# Antibody Fv variants against a Ligilactobacillus bacteriocin immunity protein

Target, a bacteriocin immunity protein or one domain of it: MKSRKEIARLANELTQALEQSTDDKVFLKIVAYGKDALDKRQIAPQIIMEKMVTASYEAVLRGKGKIKMSAETLVIVKQMEELSRTRSILPFRRYDPWD

Starting Fv: VH: EVQLQQSGPELVQPGASVKISCKTSGYTLYILSIHWVKQSHGKSLEWIGGIFVAAGLTSYKQSFKDKATLTVDKSSSTAYMELNSLTSEDSAVYYCATLDFYYWGQGTLVTVSA VL: DILLTQSPAILSVSPGERVSFSCRASQSVGRYLHWFQQRINGSPRLLIEYANILASGIPSRFSGSGSGTDFTLTINSVESEDIADYYCQQNFQTRQTFGSGTKLEIK

Computed backbone of the complex, before any changes:
């Protein structure tokens, strides 16, 4: 089990790795979503990772061969999927859902 | 807890190369980036580059692209930075760091004798 | 690359005083701005992450504020062990940058 702050740090690291792995505009939009969502601190980082993973696979399916994941990109997406299932310590008792 | 142990100080001659190691413990390298930072005496911190271990994906500051090479040996949980064609401008303390700089190595002093 | 400009270069204050460090980014980094302390002969230590979140083990006299381009690190009541260099750093982009640093002197 990891702290919420540690999971958020890992999510940010994987989002940056995804950005570095690709020049594809669709994936870069997924990256932009991830950075913005992590910055707003309104949604658990595991949910953000899940949404980015889903969007990544959907981008490939809808692209019908025009959009492909490199081996490097796929490794990163799979790590994001693993993090999306990682349990965390309960949040603080404040109105901020991260606290 | 993550710990980063760097190799010891290096005294080298101009034109030589040096390879600095950064061994991680308490965490798997598969889900981490290892970053490298230069600090010349009395100066600020300068990001050199990073390596995302699971994919072997590297990024470099433009000025370091021809100077530094980042690698990793997953079996030993050790990251490496090689600096080539050393000059006196390369004399500095070099740090490795991980988890968005939450954990830092102790630093490696490289001295290029003029 | 995103330039981080820290001011002033040196702060000289008495124990117990409130002190603020400034960091300005050349373009918006959201809240992807972090603060580090480096004591003489030491490695940098994370103080504040993501603009305003206190890192583990850091005393509550430290706080951070700001977003976008303008950021502030504050020590509410300076203590002698706070003699150090202070750096801001951004990780909004893959190519990360550090500020030039501010030296804190206690007098």
């Amino acid at each position: 089990m990891k702290s919420r702050k540690e999971i958020a740090r890992l999510a940010n690291e994987l989002t940056q790795a995804l950005e570095q792995s690709t020049d594809d505009k669709v994936f870069l939009k997924i990256v932009a979503y991830g950075k913005d969502a992590l910055d707003k601190r309104q949604i658990a980082p595991q949910i953000i990772m899940e949404k980015m993973v889903t969007a990544s696979y959907e981008a490939v399916l809808r692209g019908k061969g025009k959009i492909k994941m490199s081996a490097e990109t796929l490794v990163i997406v799979k790590q994001m999927e693993e993090l999306s299932r990682t349990r965390s310590i309960l949040p603080f008792r404040r109105y901020d859902p991260w606290d | 807890e993550v710990q980063l142990q760097q190799s010891g100080p290096e005294l080298v001659q101009p034109g030589a190369s040096v390879k600095i190691s950064c061994k991680t413990s308490g965490y798997t390298l598969y889900i981490l980036s290892i970053h490298w930072v230069k600090q010349s005496h009395g100066k600020s911190l300068e990001w050199i580059g990073g390596i995302f271990v699971a994919a072997g994906l590297t990024s470099y500051k433009q000025s370091f692209k021809d100077k530094a090479t980042l690698t990793v040996d997953k079996s030993s949980s050790t990251a490496y930075m090689e600096l080539n064609s050393l000059t006196s401008e390369d004399s500095a303390v070099y740090y490795c760091a991980t988890l968005d700089f939450y954990y830092w190595g102790q630093g490696t002093l490289v001295t290029v004798s003029a | 690359d995103i330039l981080l400009t820290q001011s002033p270069a040196i702060l000289s204050v008495s124990p117990g005083e409130r002190v603020s460090f400034s960091c300005r980014a050349s373009q918006s980094v959201g809240r992807y701005l972090h603060w580090f302390q480096q004591r003489i002969n030491g490695s940098p230590r994370l103080l504040i992450e993501y603009a305003n979140i206190l890192a583990s083990g850091i005393p509550s006299r430290f706080s951070g504020s700001g977003s976008g381009t303008d950021f502030t690190l504050t020590i509410n009541s300076v203590e002698s062990e706070d003699i150090a260099d202070y750096y801001c750093q951004q990780n909004f982009q893959t190519r990360q940058t550090f500020g030039s640093g501010t030296k804190l002197e206690i007098k």

The site is mostly helical. The heavy chain covers target L10, L14, A17, Q20 and E72, the light chain meets target N12, K35, D39 and loop residue R41, and both reach target R9. Numbering runs sequentially along each chain rather than following an antibody scheme. All structures and binding outcomes here are computed, not measured.

## Heavy-chain S59R and Y102E

With S59R and Y102E, binding is expected to fall far below the starting design's. Heavy-chain S59 originally rests against target Q20, and Y102 against target R9. The variant has no reliable pose, so contacts cannot explain the loss.

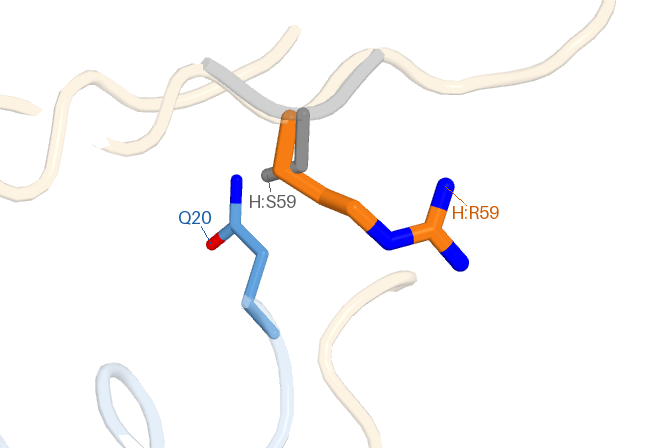
Heavy-chain S59R overlaid on the earlier pose near target Q20, with the old side chain gray, the new one orange and target residues blue. The close-ups each come from a single predicted structure, whose polar contacts are dashed; some don't hold up in repeat predictions, and the text doesn't count them.

## Heavy-chain Y27F and S59G

The predicted verdict on Y27F with S59G is a roughly equivalent binder. Neither ring at heavy-chain 27 keeps contact with the target. Glycine at 59 only grazes target Q20, and light-chain T94 stops packing there, suggesting this packing matters little. The starting design remains the running best.

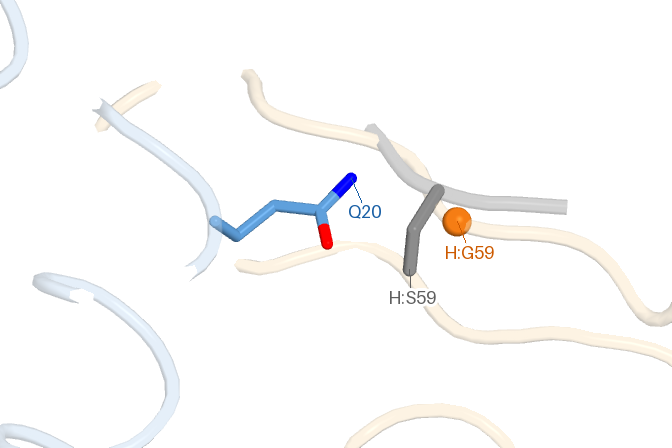
Heavy-chain S59G beside target Q20.

## Heavy-chain A55V and L99G, light-chain Y32F

For A55V, L99G and Y32F together, predicted affinity rises sharply. Heavy-chain V55 extends alanine's contact with target E72 to hydrophobic V75. G99 gives up leucine's packing on target L10, while neighboring D100 gains a salt bridge to target R9, perhaps because it has more room. Light-chain F32 stays against target N12 and D39 but lacks the hydroxyl to bond with the target K35 backbone. No swap can be credited alone, and all three enter the running best.

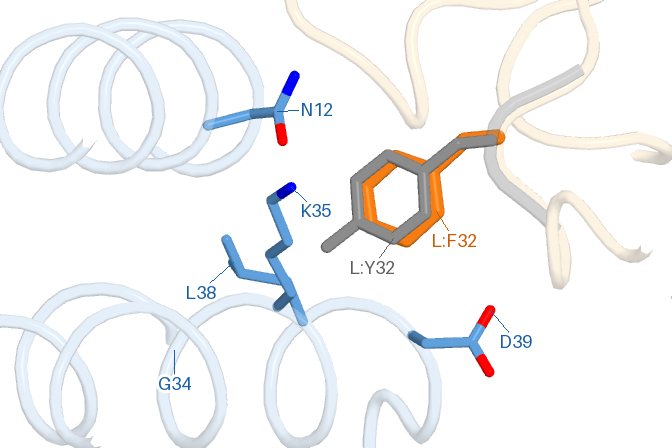
Light-chain Y32F among target N12, K35, L38 and D39.

## Light-chain F32Y and N52D

Should the binder carry F32Y and N52D, its affinity is predicted to rise. The restored tyrosine hydrogen-bonds to target N12 and the K35 backbone, and light-chain Y50 also engages N12. In CDR-L2, D52 turns asparagine's hydrogen bond with target R41 into a salt bridge. Both swaps plausibly help, and both are carried forward.

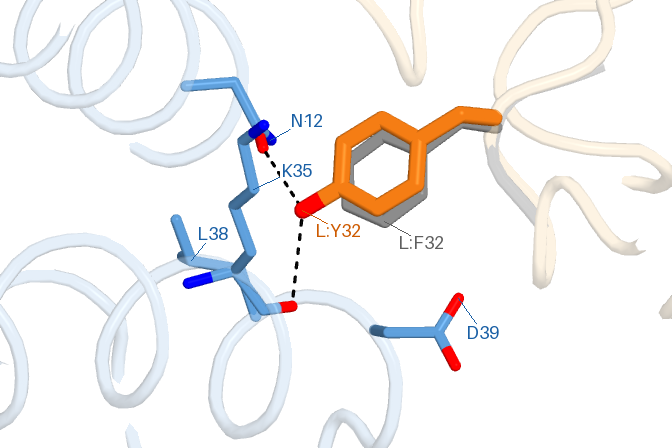
Light-chain F32Y with target N12, K35, L38 and D39.

## Heavy-chain S59E, light-chain D52N

As for S59E with D52N, the binder ends up binding much worse in the prediction. Light-chain N52 reduces the salt bridge with target R41 to a hydrogen bond. Heavy-chain E59, like serine, hardly reaches target Q20. The lost charge pair is the visible cost, though the glutamate may contribute.

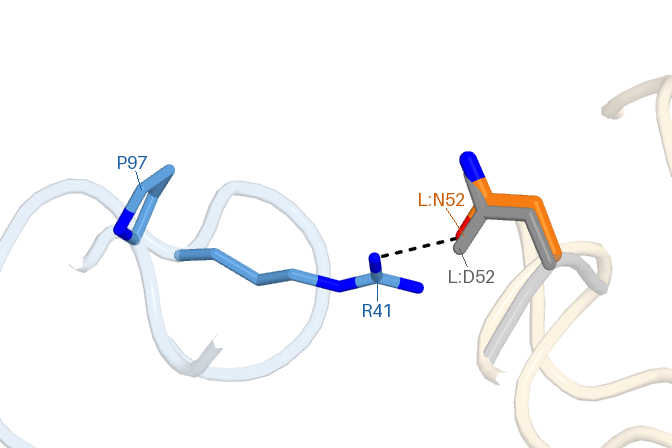
Light-chain D52N near target R41 and P97.

## Heavy-chain F52A and Y102F, light-chain T94S

Together, F52A, Y102F and T94S greatly decrease predicted affinity. Heavy-chain A52 loses the ring's packing on target Q16 and A17, and F102 loses tyrosine's hydrogen bond and most contact with target R9. Light-chain S94 still lies against target Q20, so the heavy-chain swaps are the likelier causes.

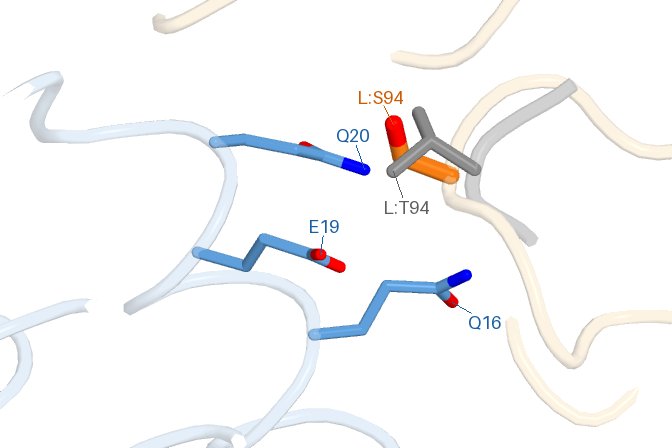
Light-chain T94S near target Q16, E19 and Q20.

## Heavy-chain G99K, light-chain I53M

Once G99K and I53M are introduced, binding is expected to drop far below the running best. Beforehand, heavy-chain G99 grazes target E13 and light-chain I53 lies against target K5 and R41. No dependable pose emerges. Lysine may crowd CDR-H3, but that is conjecture.

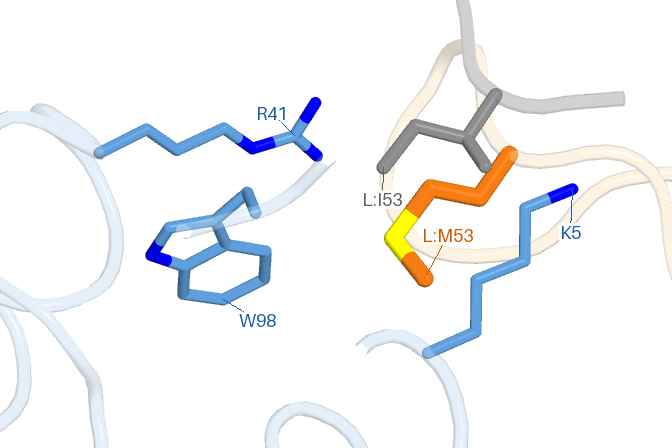
Light-chain I53M near target K5, R41 and W98.

## Heavy-chain V55K, light-chain G30R

The predicted verdict on V55K with G30R is an impaired binder. Heavy-chain K55 keeps valine's contacts with target E72 and V75 but forms no salt bridge. Light-chain R30 adds packing on target D36 and D39 and a salt bridge to D36. These contacts do not explain the decline, though stripping water from charged groups may cost more than it returns.

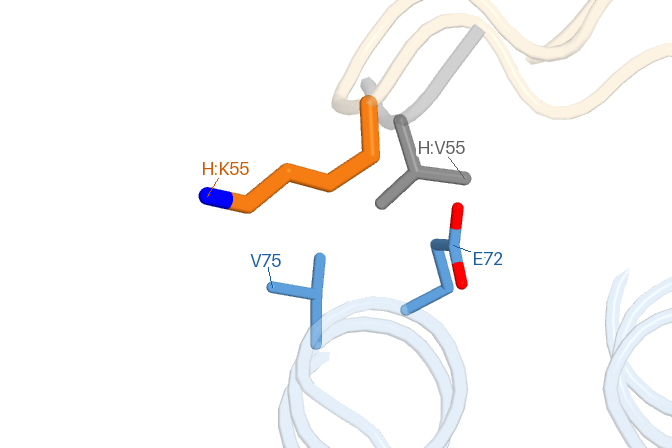
Heavy-chain V55K against target E72 and V75.

## Light-chain Y32T and I53E

For Y32T with I53E, predicted affinity falls. Threonine is too short to keep tyrosine's hydrogen bonds to target N12 and the K35 backbone. E53 retains isoleucine's packing and adds a salt bridge to target R41, which apparently cannot make up for the missing ring.

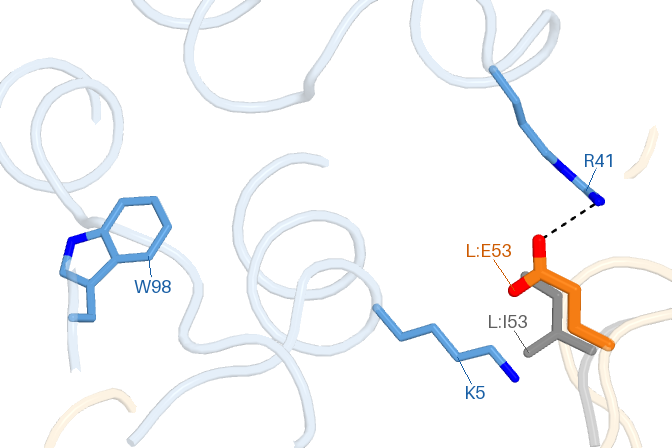
Light-chain I53E near target K5, R41 and W98.

## Heavy-chain S33V, light-chain Y32V

Should the binder carry S33V and Y32V, its affinity is expected to fall steeply. The swaps remove the heavy-chain hydroxyl that bonds to target E13 and the light-chain tyrosine that spans target N12, K35 and D39. Either could matter, but the pose is too uncertain to read.

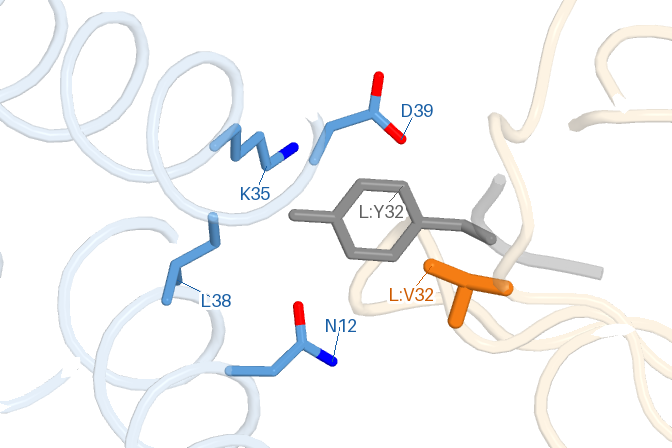
Light-chain Y32V among target N12, K35, L38 and D39.

## Light-chain R31M and E49Y

As for R31M with E49Y, the modelled binder ends up binding worse. M31 keeps its own backbone bond to target D39 and ends arginine's like-charge approach to target R41, but loses the bond to the D39 backbone. At framework position 49, tyrosine offers target R9 only a hydrogen bond and packing in place of a salt bridge, a probable cost.

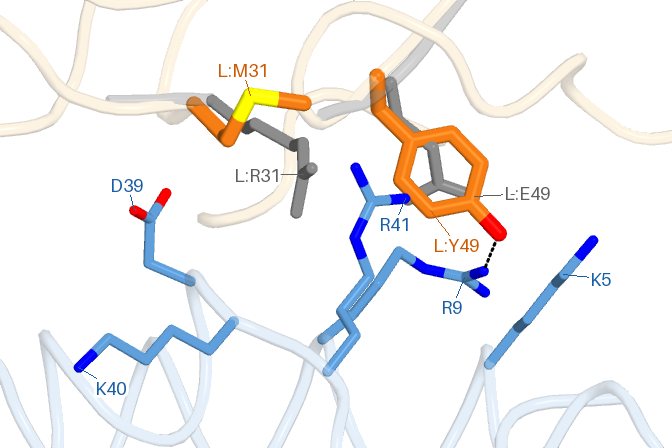
Light-chain R31M and E49Y with target R9, D39 and R41.

## Heavy-chain L57V, light-chain G30E and L54I

Combined, L57V, G30E and L54I strongly decrease predicted affinity. Heavy-chain V57 leaves target Q20 and S21 for E72. Light-chain E30 brings negative charge against target D39, and light-chain R31 and F92 lose bonds to target D39 and K35, possibly through that repulsion. A new backbone bond from light-chain I54 to target K5 does not rescue the variant.

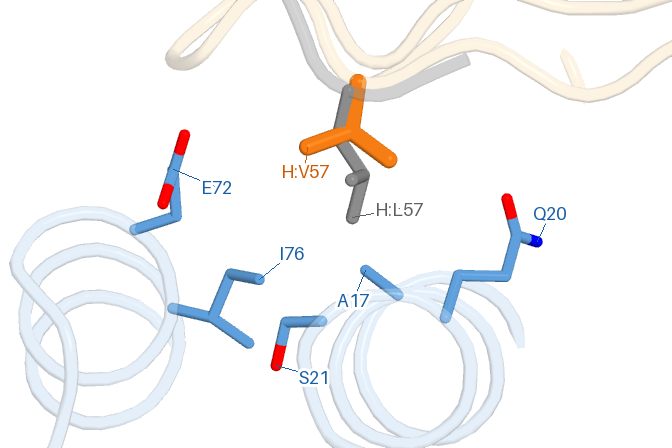
Heavy-chain L57V near target Q20, S21 and E72.

## Heavy-chain Y30G, light-chain Y50K

With Y30G and Y50K, binding is expected to stay about level with the running best, which is kept. Heavy-chain G30 loses tyrosine's packing on target K2. Light-chain K50 trades contact with target N12 for a bond to the target L38 backbone, keeping its backbone bond to R41 despite their like charges. Both tyrosines seem replaceable, unless the effects cancel.

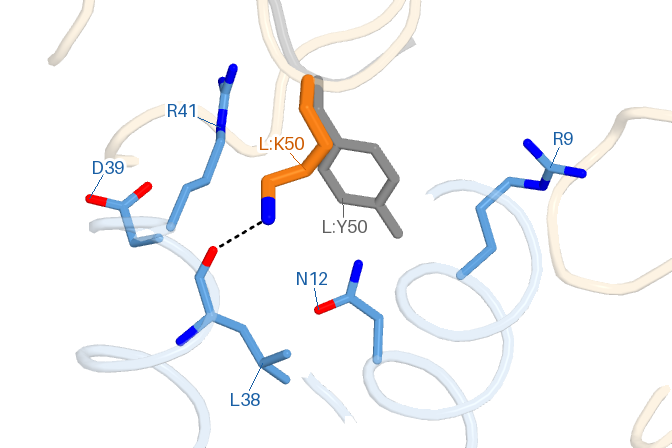
Light-chain Y50K near target N12, L38 and R41.

## Light-chain R31E and Y32K

The predicted verdict on R31E with Y32K is a badly impaired binder. E31 gains a salt bridge to target R41 but abandons arginine's hold on target D39. K32 only brushes target K35 and D39, losing the tyrosine's hydrogen bonds. A new charge pair again seems a poor trade for the CDR-L1 network.

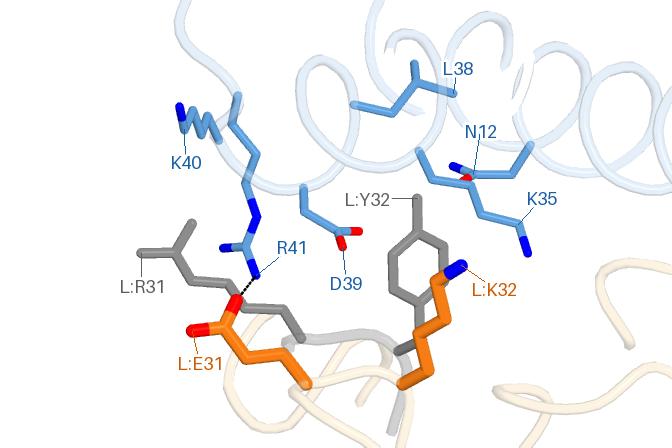
Light-chain R31E and Y32K near target N12, K35, D39 and R41.

## Heavy-chain Y30D, light-chain G30L

For Y30D with G30L, predicted affinity rises. Heavy-chain D30 replaces packing on target K2 with a salt bridge. Light-chain L30 rests against target D39, which glycine scarcely reached, and neighboring R31 gains a salt bridge to D39. Uncharged bulk may help settle that loop. Both swaps join the running best.

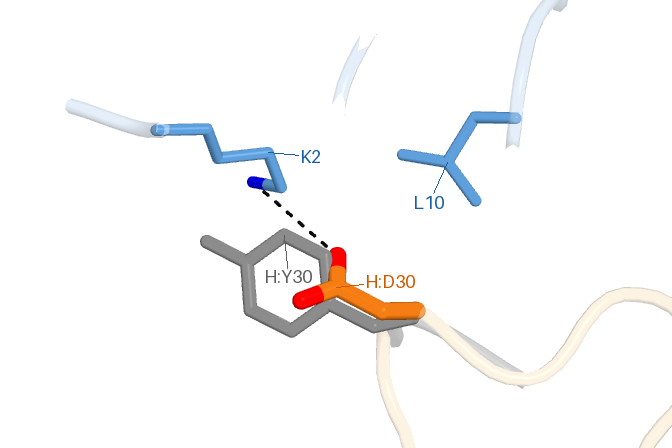
Heavy-chain Y30D near target K2 and L10.

## Heavy-chain G99M, light-chain D52F

Should the binder carry G99M and D52F, its affinity is predicted to fall sharply. Heavy-chain M99 only skims target E6, R9 and E13, while D100 loses its salt bridge to R9, again suggesting that bulk at 99 interferes. Light-chain F52 cannot replace aspartate's salt bridge to target R41.

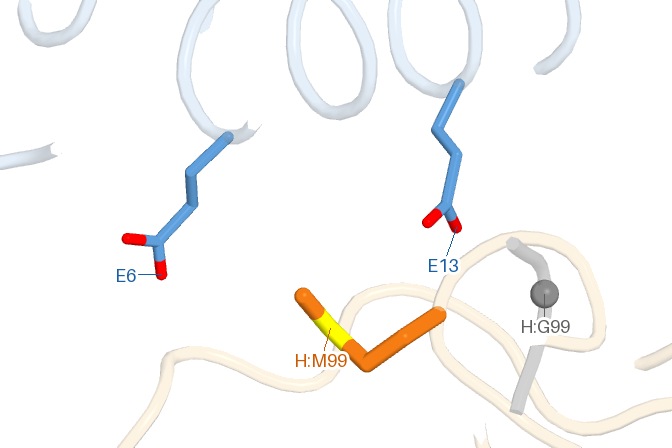
Heavy-chain G99M near target E6 and E13, with the old binder overlaid on the new pose.

## Light-chain E49L and I53D

As for E49L with I53D, the binder is expected to end up binding worse. L49 forfeits the salt bridge to target R9, and heavy-chain Y102 loses its hydrogen bond there. Light-chain D53 pairs with target K5 but gives up isoleucine's packing on target R41 and P97. The losses appear to outweigh the new pair.

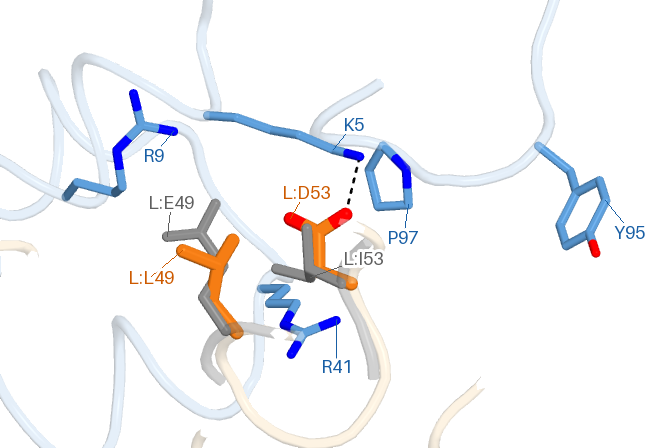
Light-chain E49L and I53D near target K5, R9, R41 and P97.

## Heavy-chain D30S, light-chain L30G

Together, D30S and L30G decrease predicted affinity. Neutral heavy-chain S30 loses the salt bridge to target K2. Light-chain G30 withdraws from target D39, and light-chain R31 loses its salt bridge there. This supports keeping D30 and L30 without separating their contributions.

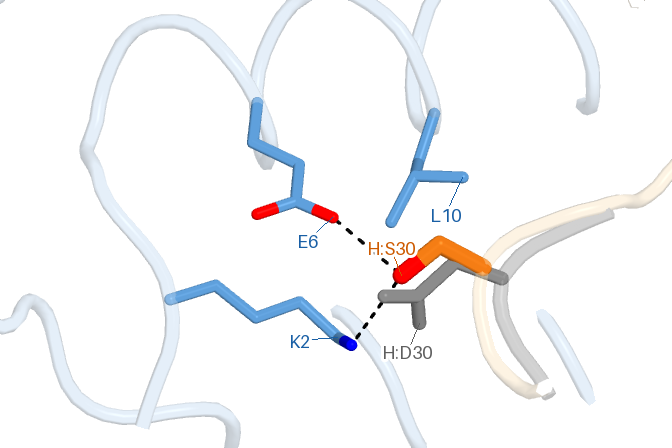
Heavy-chain D30S near target K2, E6 and L10.

## The overall best design

The best design carries heavy-chain Y30D, A55V and L99G and light-chain G30L and N52D. It has a confidently modelled interface and is predicted to bind far better than the start.

Final Fv: VH: EVQLQQSGPELVQPGASVKISCKTSGYTLDILSIHWVKQSHGKSLEWIGGIFVAVGLTSYKQSFKDKATLTVDKSSSTAYMELNSLTSEDSAVYYCATGDFYYWGQGTLVTVSA VL: DILLTQSPAILSVSPGERVSFSCRASQSVLRYLHWFQQRINGSPRLLIEYADILASGIPSRFSGSGSGTDFTLTINSVESEDIADYYCQQNFQTRQTFGSGTKLEIK

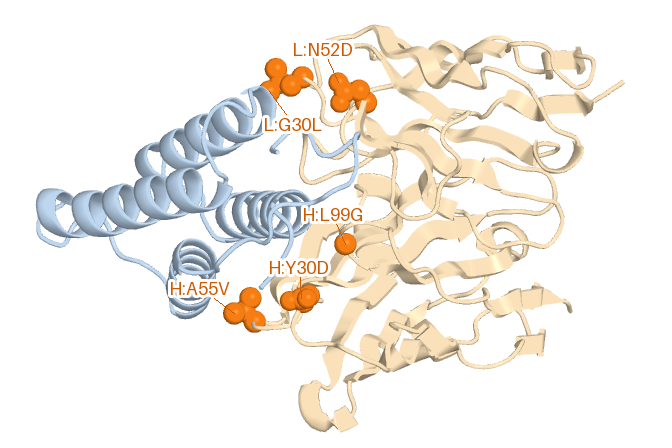
The final complex, with the target pale blue, the binder pale orange and side chains that differ from the start as orange spheres.

## What this target wants

The predictions favor acidic partners for the target's basic residues: heavy-chain D30 for K2, heavy-chain D100 and light-chain E49 for R9, and light-chain D52 for R41. Around target N12, K35 and D39, they favor light-chain L30, R31 and an aromatic residue at 32, preferably tyrosine.

They also favor hydrophobic packing from heavy-chain F52, V55 and L57 and light-chain I53, hydroxyls at heavy-chain S33 and Y102 for target E13 and R9, and glycine at heavy-chain 99.

They disfavor bulk at heavy-chain 99, long charged side chains at heavy-chain 59 or light-chain 30, and salt bridges gained at the expense of existing packing and hydrogen bonds. Because every variant combines swaps, each single-position preference remains an inference.